The target is a PPC domain-containing protein from Bdellovibrionota.

Target sequence: MEWTTVENGDCLIRMNKDQEIMTALTQWAIDNGHSAGSFQAIGALKEAELGYYHLHSQTYDKKVFKDEMELISLHGNLSLVDGKPFVHIHVSLGDAEFKVWGGHLFNGKVAVTCEIFFRPFKANVYREFNPDIGLKHLCFIHNNR

Starting antibody Fv, numbered sequentially along each chain: VH: QVQLVQSGAEVKKPGSSVKVSCKASGGTISDDRISWVRQAPGQGLEWMGWIIINEGNANYAQKFQGRVIITADESSNTAYMELNSLKSEDTAVYYCAKDLTVEEEGIIRTGPFGFDIWGQGTMVTVSS VL: DIVLTQTPLSLPVSLGDQASISCRSSQSLLDSYGNTYLHWYLQKPGQSPKLLIYKVSNRASGVPDRFSGSGSGTDFTLKISRVEAEDLGVYFCSQYLKGGKYTFGAGTKLELK

In silico complex, binder last:
């Protein structure tokens, strides 16, 4: 993948064919020292695993797509889990019949390119597991904790 | 077929800790929920908690909150259960187990459908 | 916590008998989505438990059709239409209602007269 930093510190990233979004963004954040921020993207995926979370059972249902799909929208954030960068992403995918499928992104393989915008935050943002909901929720540090 | 292979039997003294491993063989369990269940000699089954290996999230039964630590190592496809401050009452066989998953119309349902795959069990004996 | 009460605690049978095991919950297991996560296991001596029935009435893969489950709300039953020697052991029910937590019944031992 290739990237550049723009004047205000925001990043533009191009992911190439066969890269996996979650792994590549996580490693990119590690390599570039990012600990918090937001993601937006468009592009095309050729494989995706999406999830729908059931609060009552605290489990995901999952659906795997192996057809080429338009990445209509990607929204996500970067935070720390146990001191390490953690990428959390939801997507909307368009199929060849113009139907839209969406959910939590577990993994997504790039079909052509993905064009990703990253805005770094200067805040300390981390996640802790909340057993009441069965998920790691965002936590904030105001001043040194 | 996925199999859960646990670490071997242990003999421990009161006040010590034990850490039991549970490794998938013949497949991956990285996104599955793995529970720990114990059975004292001649007794019933007792759920201790669960973990999702690739997320590291753990949930504990109230009885064990503060004494049990359930962890995972995604790279080795292994879950761990550590029980601290051991007492003679902790003498039991410790099992790891995986929830059944069901596929419907291309959707993989990972509900609480009961445990369809069990490890062989690990006997932990706590004696003074 | 939700308590599951199994009856009887011991069930002596002859081979070929019909057997019936009860599991009663301290509260309704019907969740707000219309699901009932009540399951049955068999444990033979020296072995890990084996899932027999999930969600009240669904047989797990490879479980013979002589096993059936029924019930709703607080009252559930496992039936064996013709007991075979391989069916001897301890039967447990289990439940999930909410909060990511499971509980088990105390067990019912199916044994020869």
């Amino acid at each position: 993948m290739e990237w550049t930093t723009v004047e205000n510190g925001d990043c533009l990233i191009r992911m190439n064919k066969d890269q996996e979004i979650m792994t590549a963004l996580t490693q990119w954040a590690i390599d570039n020292g990012h600990s918090a921020g937001s993601f937006q993207a468009i592009g095309a995926l050729k494989e995706a695993e999406l999830g729908y979370y059931h609060l009552h059972s605290q489990t995901y249902d999952k659906k795997v797509f192996k057809d080429e799909m338009e990445l209509i929208s990607l929204h996500g954030n970067l935070s720390l889990v146990d001191g390490k960068p953690f990428v959390h992403i939801h997507v909307s995918l368009g199929d060849a019949e113009f139907k839209v499928w969406g959910g939590h992104l577990f993994n997504g393989k790039v079909a052509v390119t993905c064009e990703i915008f990253f805005r770094p935050f200067k805040a300390n943002v981390y996640r802790e597991f909340n057993p009441d909901i069965g998920l790691k929720h965002l936590c904030f540090i105001h001043n040194n904790r | 077929q996925v199999q859960l292979v646990q670490s071997g039997a242990e003999v421990k003294k009161p006040g010590s800790s034990v850490k039991v491993s549970c490794k998938a063989s013949g497949g991956t369990i990285s996104d599955d929920r793995i529970s720990w269940v114990r059975q004292a000699p001649g007794q019933g089954l007792e759920w201790m908690g669960w973990i999702i290996i690739n997320e590291g999230n753990a949930n504990y039964a109230q009885k064990f909150q503060g004494r049990v630590i359930i962890t995972a190592d995604e790279s080795s496809n292994t879950a761990y259960m550590e029980l601290n401050s051991l007492k003679s009452e902790d003498t039991a066989v410790y099992y790891c187990a995986k929830d059944l998953t069901v596929e419907e119309e291309g959707i993989i349902r990972t509900g609480p459908f009961g445990f369809d795959i069990w490890g062989q069990g690990t006997m932990v004996t706590v004696s003074s | 916590d939700i308590v599951l009460t199994q009856t009887p605690l011991s069930l002596p049978v002859s081979l070929g008998d019909q057997a019936s095991i009860s599991c009663r919950s301290s509260q309704s297991l019907l969740d707000s989505y219309g699901n009932t996560y009540l399951h049955w296991y068999l444990q033979k001596p020296g072995q890990s438990p084996k899932l027999l029935i999930y969600k009240v009435s669904n047989r797990a893969s490879g479980v013979p059709d002589r096993f059936s489950g029924s019930g709703s709300g607080t009252d559930f039953t496992l039936k064996i239409s013709r007991v075979e020697a391989e069916d001897l052991g301890v039967y447990f029910c289990s439940q999930y209602l909410k909060g990511g937590k499971y509980t088990f019944g105390a067990g019912t031992k199916l044994e020869l007269k």

All structures and binding changes described here were computed by a prediction model, not measured.

Step 1 made heavy-chain N57->D/G106->S in the starting design, the first parent sequence. N57, in CDR-H2, lay against target F129 and K136, while G106, in CDR-H3, only grazed target K62 and K63. Computed binding was essentially unchanged, and the edits were dropped. D57 added a salt bridge to K136, but heavy-chain D31 stopped packing on K62 and heavy-chain T110 lost its hydrogen bond to the target Y60 backbone, possibly cancelling any gain.

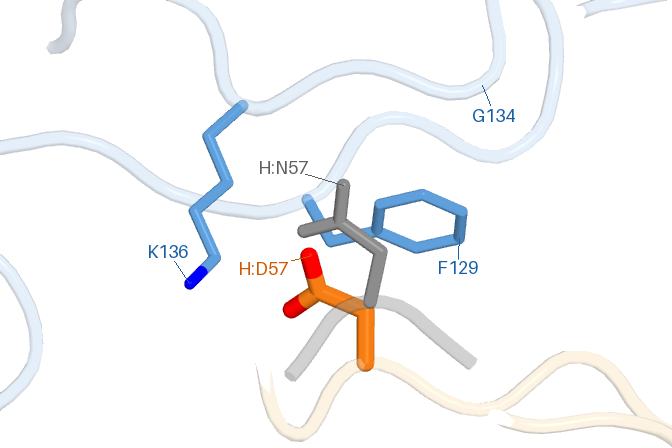
Heavy-chain N57->D beside target F129, G134 and K136, with the old side chain in gray, the new one in orange and target residues in blue. Throughout, dashed lines are the polar contacts of just the one model drawn; a bond that most other predictions lack is treated as absent in the text.

Step 2 paired heavy-chain R33->K with light-chain D31->E. R33, in CDR-H1, hydrogen-bonded to the backbone of target S57, and D31, in CDR-L1, rested on target H56. The variant was level with the parent sequence by the score and was not kept. Both replacements preserved charge and contacts, which probably explains the tie, and a new hydrogen bond from light-chain Y37 to H56 brought no evident benefit.

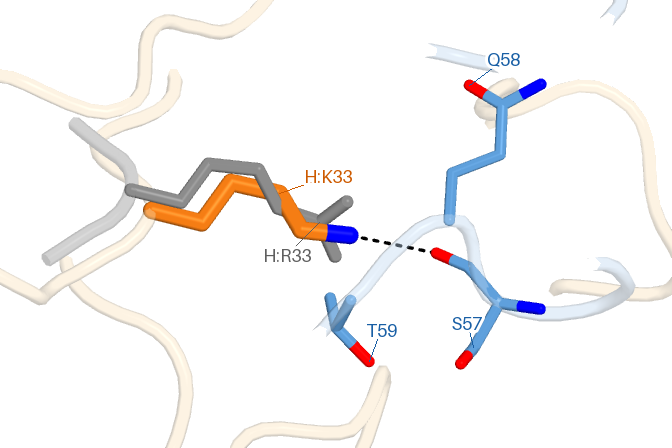
Heavy-chain R33->K near target S57, Q58 and T59.

Step 3 changed adjacent CDR-H3 residues, heavy-chain I107->Q/I108->L. I107 packed against target D61, and I108 formed a backbone-to-backbone hydrogen bond with target K62. The variant underperformed by a wide margin in silico and was discarded. No reliable pose emerged, so its contacts could not be read. Both edits removed β-branching, which favors an extended backbone and may have helped the loop pair with the target strand.

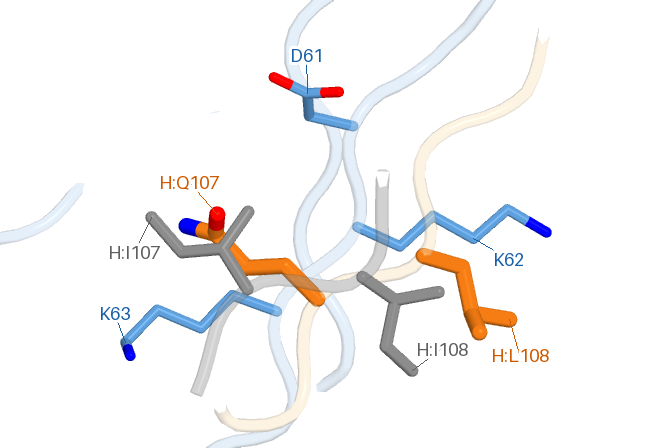
Heavy-chain I107->Q/I108->L with target D61, K62 and K63.

In step 4, heavy-chain R33->H/T110->P replaced two residues that hydrogen-bonded to the target backbone, at S57 and Y60 respectively. Computed binding held steady, and the parent sequence stayed. H33 bonded to the target Q58 backbone instead, and heavy-chain N59 gained a bond to Q58. P110, lacking a hydroxyl, simply packed on Y60, so gains and losses may have balanced.

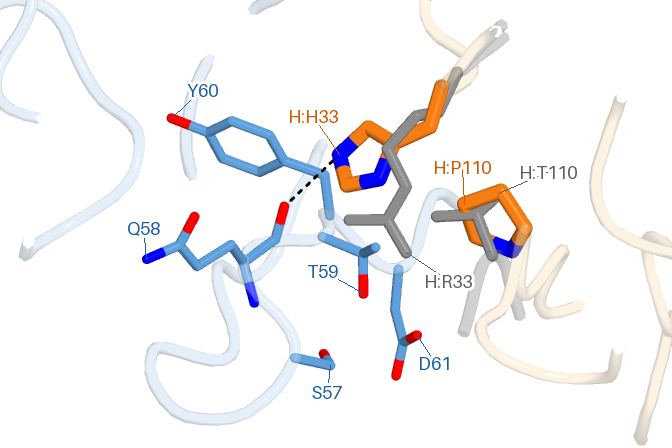
Heavy-chain R33->H/T110->P along target S57 to D61.

Step 5 combined heavy-chain I107->Q with light-chain G99->Q. The isoleucine sat on target D61, and the CDR-L3 glycine made only glancing contact with target H56 and Q58. The pair was expected to reduce affinity sharply and was rejected. Again the model could not place the antibody with confidence. The edit shared with step 3 cast suspicion on Q107, although it was never tested alone.

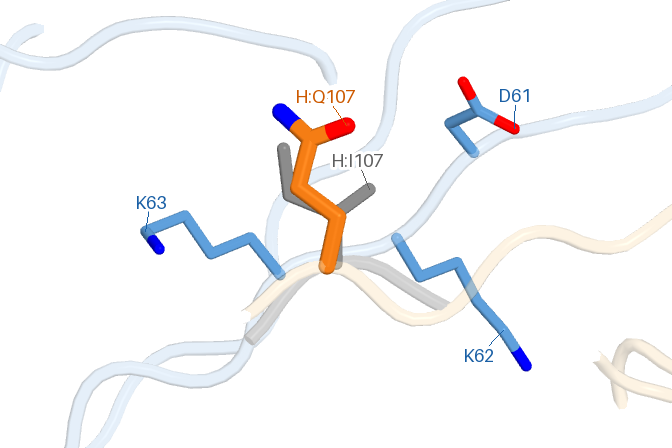
Heavy-chain I107->Q near target D61, K62 and K63.

Step 6 introduced light-chain Y37->L/Y96->N. Y37 had no stable target contact in the parent sequence, whereas Y96, in CDR-L3, packed on target H56 and S57 and hydrogen-bonded to both backbones. This variant was inferior by the score and was set aside. Neither new residue engaged the target steadily. Asparagine was probably too short to replace the tyrosine, and new heavy-chain hydrogen bonds to target Q58 and P131 did not compensate.

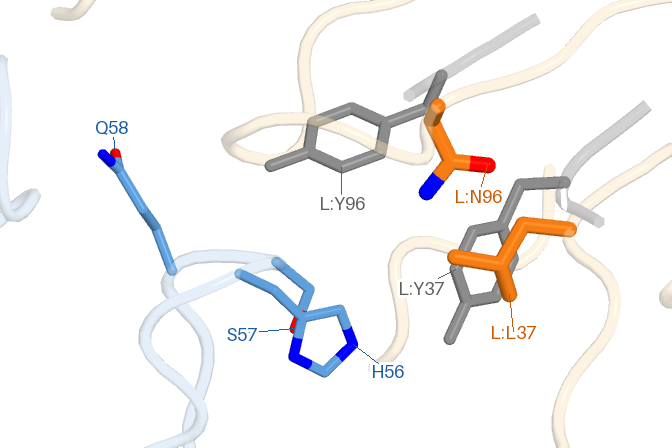
Light-chain Y37->L/Y96->N near target H56, S57 and Q58.

Step 7 made heavy-chain R109->K/T110->S in CDR-H3. R109 packed on target D61 and formed a salt bridge with it, while T110 bonded to the target Y60 backbone. Computed binding went up, and this variant became the parent sequence. K109 retained both interactions. S110 kept the Y60 bond and added bonds from its own backbone to target T59 and D61, suggesting that the loop had settled closer to the strand, though the two edits were not separated. Light-chain Y37 also gained a bond to target H56, while light-chain Y96 lost its bond to S57.

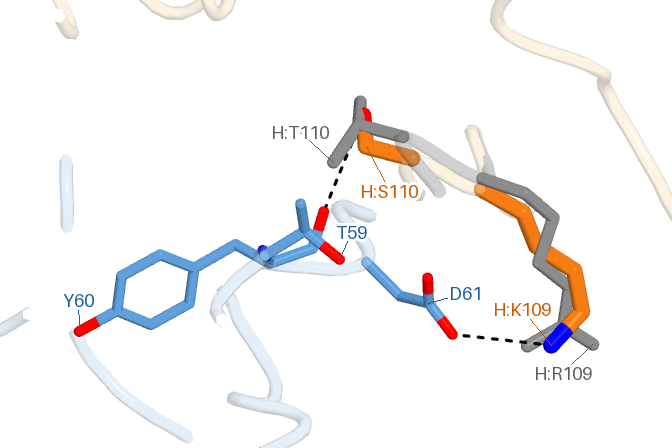
Heavy-chain R109->K/T110->S against target T59, Y60 and D61.

Step 8 tried heavy-chain I108->F/S110->T. I108 supplied the backbone pairing with target K62, and S110 bonded to target T59, Y60 and D61. The variant was far inferior by the score and went no further. It had no dependable pose. Because threonine at 110 had been compatible with docking in the starting design, the bulky, non-β-branched F108 was the likelier cause.

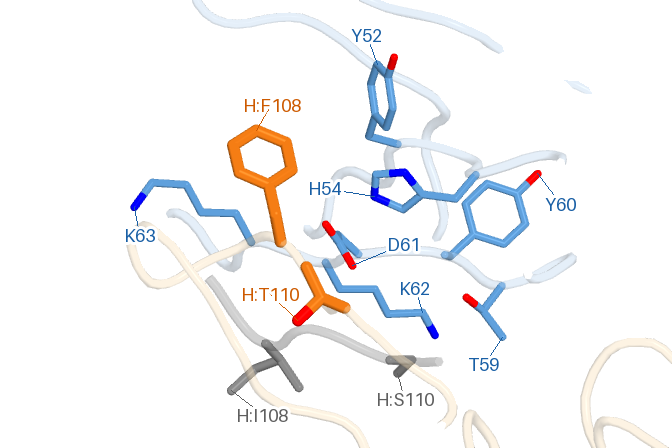
Heavy-chain I108->F/S110->T laid onto the earlier design's pose, with target Y52, H54 and T59 to K63.

Step 9 introduced heavy-chain D31->E/N57->W. D31, in CDR-H1, packed on target K62 and formed a salt bridge with it, but also sat near the like-charged target E49. N57 touched target F129 and K136. The edits were expected to reduce affinity and were not adopted. E31 kept the salt bridge without the packing, and W57 lay on target F129 and P131. Heavy-chain E55 and S110 lost their bonds to target K136 and Y60, so the large indole may have displaced the binder.

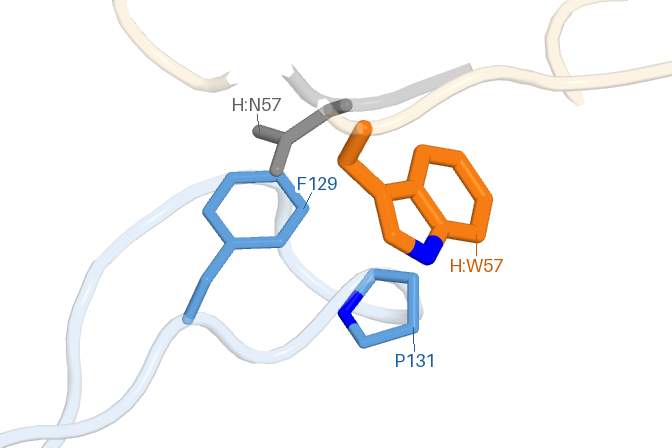
Heavy-chain N57->W near target F129 and P131, with the old binder laid onto the new pose.

Step 10 made heavy-chain R33->H/N57->G, altering the residue bonded to the target S57 backbone and the one resting on target F129 and K136. The variant outperformed in silico and became the parent sequence. H33 bonded to the target Q58 backbone and packed on Q58 and T59. G57 hardly reached F129, but heavy-chain E55 now packed on target F129 and L135, and heavy-chain D31 no longer sat close to target E49. Removing the side chain at 57 plausibly let CDR-H2 seat better, although H33, previously tried only alongside P110, may also have contributed.

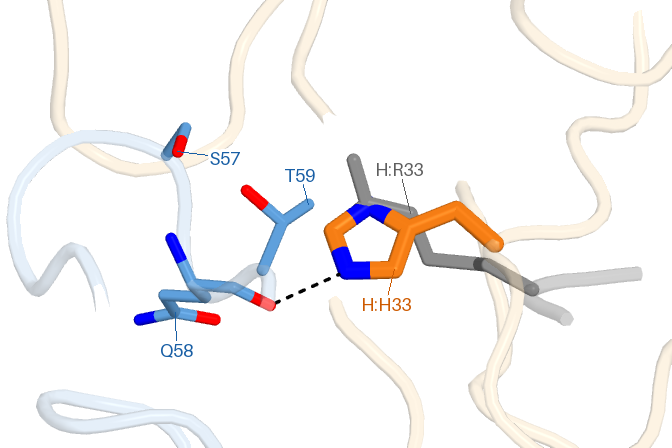
Heavy-chain R33->H beside target S57, Q58 and T59.

Step 11 paired heavy-chain I107->T with light-chain D31->Q. I107 by now packed on target D61 and K63, while D31 only brushed target H56. The variant performed comparably in silico, leaving the parent sequence in place. Both new residues touched the target lightly, and the backbone of heavy-chain E105 gained a bond to K63. Threonine is polar but β-branched, so its tolerance suggested that shape mattered more than hydrophobicity at 107.

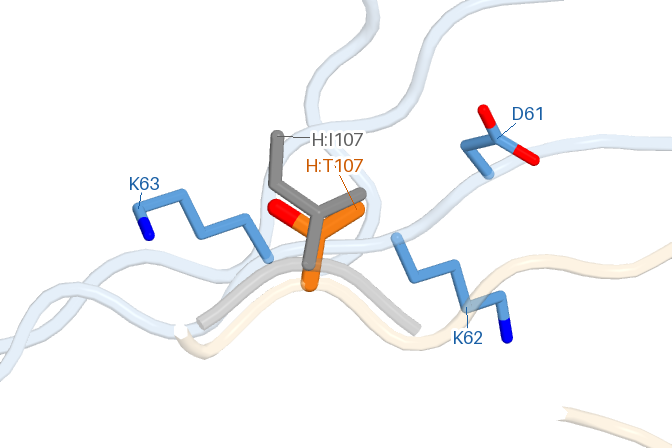
Heavy-chain I107->T with target D61, K62 and K63.

Step 12 combined heavy-chain N54->D with light-chain Y37->S. N54, in CDR-H2, skimmed target K136, and Y37 hydrogen-bonded to target H56. Computed binding went down, and both edits were discarded. Neither replacement held a target contact, so the added negative charge found no partner in K136. Heavy-chain H33 and S110 also lost packing on target Q58 and T59, and S110 lost its Y60 bond. Removing the tyrosine may have loosened the neighboring heavy-chain contacts.

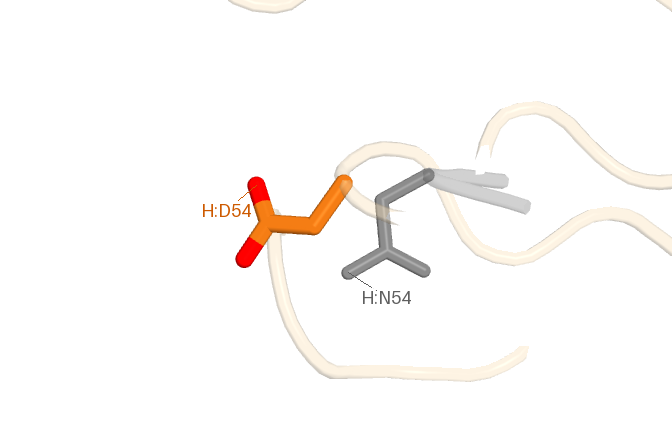
Heavy-chain N54->D, with no target residue close enough to be drawn.

Step 13 made heavy-chain I52->T/I108->V. I52, in CDR-H2, had marginal contact with target Q58 and G134, and I108 paired with the target K62 backbone. The edits were expected to enhance affinity, and both entered the parent sequence. T52 made no consistent contact and V108 kept the same backbone bond, so the contacts did not explain the gain. Valine did preserve the β-branching that leucine and phenylalanine had lacked.

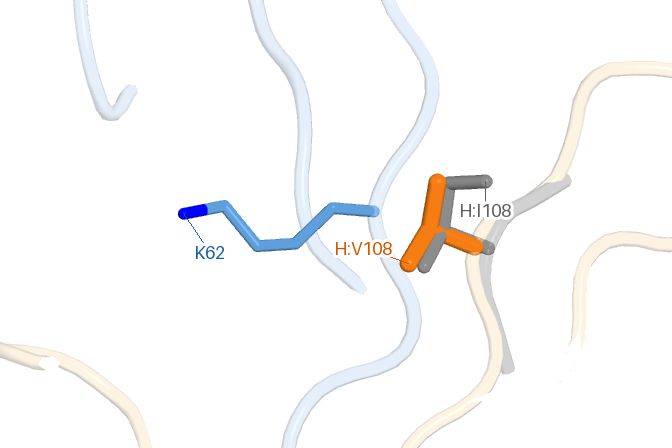
Heavy-chain I108->V next to target K62.

Step 14 introduced heavy-chain G111->W with light-chain Y33->Q. G111, in CDR-H3, lightly touched target S57 and T59, while Y33, in CDR-L1, packed on target H56. Computed binding went down steeply, and the variant was rejected. W111 packed on S57 and T59, but the adjacent S110 lost its backbone bonds to target T59 and D61, and Q33 fell away from H56. The indole may have wedged the loop off the strand, with the lost aromatic contact possibly adding to the cost.

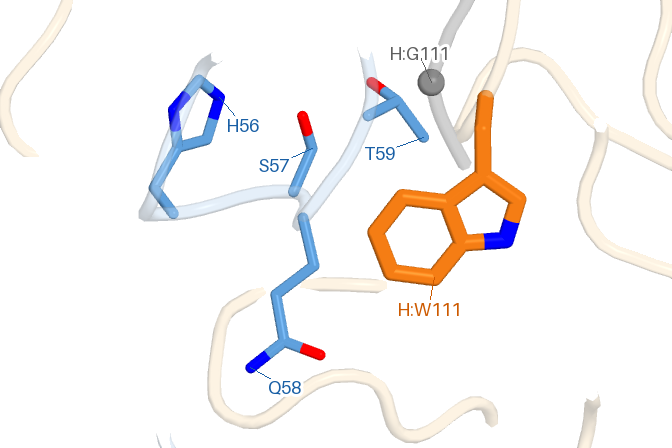
Heavy-chain G111->W near target H56, S57, Q58 and T59.

Step 15 made heavy-chain E105->S/I107->L in CDR-H3. E105 just reached target K63, and I107 packed on target D61 and K63. The variant underperformed in silico and was not kept. S105 had no lasting contact, and L107 only grazed target D61 to K63. This again fitted a preference for β-branching at 107, though losing a negative charge near K63 could also have mattered.

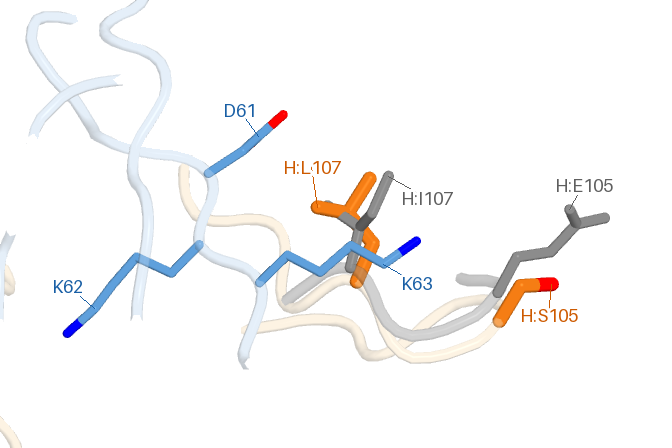
Heavy-chain E105->S/I107->L beside target D61, K62 and K63.

The best design was that of step 13, carrying heavy-chain R33->H/I52->T/N57->G/I108->V/R109->K/T110->S and the original light chain. It was far superior to the starting design by the score, with a confidently predicted interface.

Final sequence: VH: QVQLVQSGAEVKKPGSSVKVSCKASGGTISDDHISWVRQAPGQGLEWMGWITINEGGANYAQKFQGRVIITADESSNTAYMELNSLKSEDTAVYYCAKDLTVEEEGIVKSGPFGFDIWGQGTMVTVSS VL: DIVLTQTPLSLPVSLGDQASISCRSSQSLLDSYGNTYLHWYLQKPGQSPKLLIYKVSNRASGVPDRFSGSGSGTDFTLKISRVEAEDLGVYFCSQYLKGGKYTFGAGTKLELK

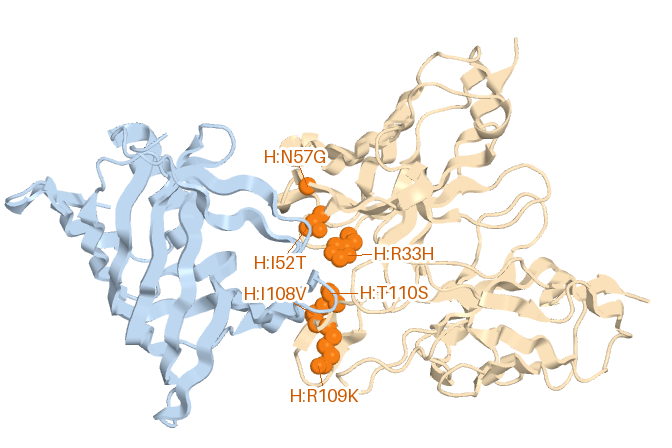
The whole final complex, with the target in pale blue, the binder in pale orange and side chains that differ from the start as orange spheres.

The predictions favored, above all, a CDR-H3 lying closely along target T59 to K63, held largely by hydrogen bonds involving the backbone. The preferred heavy-chain pattern was β-branched residues at 107 and 108, lysine at 109 against target D61, serine at 110 and glycine at 111. Around it, the best design placed acidic heavy-chain D31 against target K62 and heavy-chain H33 and W50 on target Q58, while glycine at heavy-chain 57 accompanied packing of E55 on target F129 and L135. On the light chain, the predictions favored keeping tyrosines 33, 37 and 96 around target H56 and S57.

The edits to avoid, all judged in pairs, were glutamine or leucine at heavy-chain 107, leucine or phenylalanine at 108, tryptophan at 57 or 111, and replacement of those light-chain tyrosines. Variants adding acidic residues near target K136 gave no predicted gain. Overall, the model preferred compact side chains that left the backbone hydrogen bonds intact.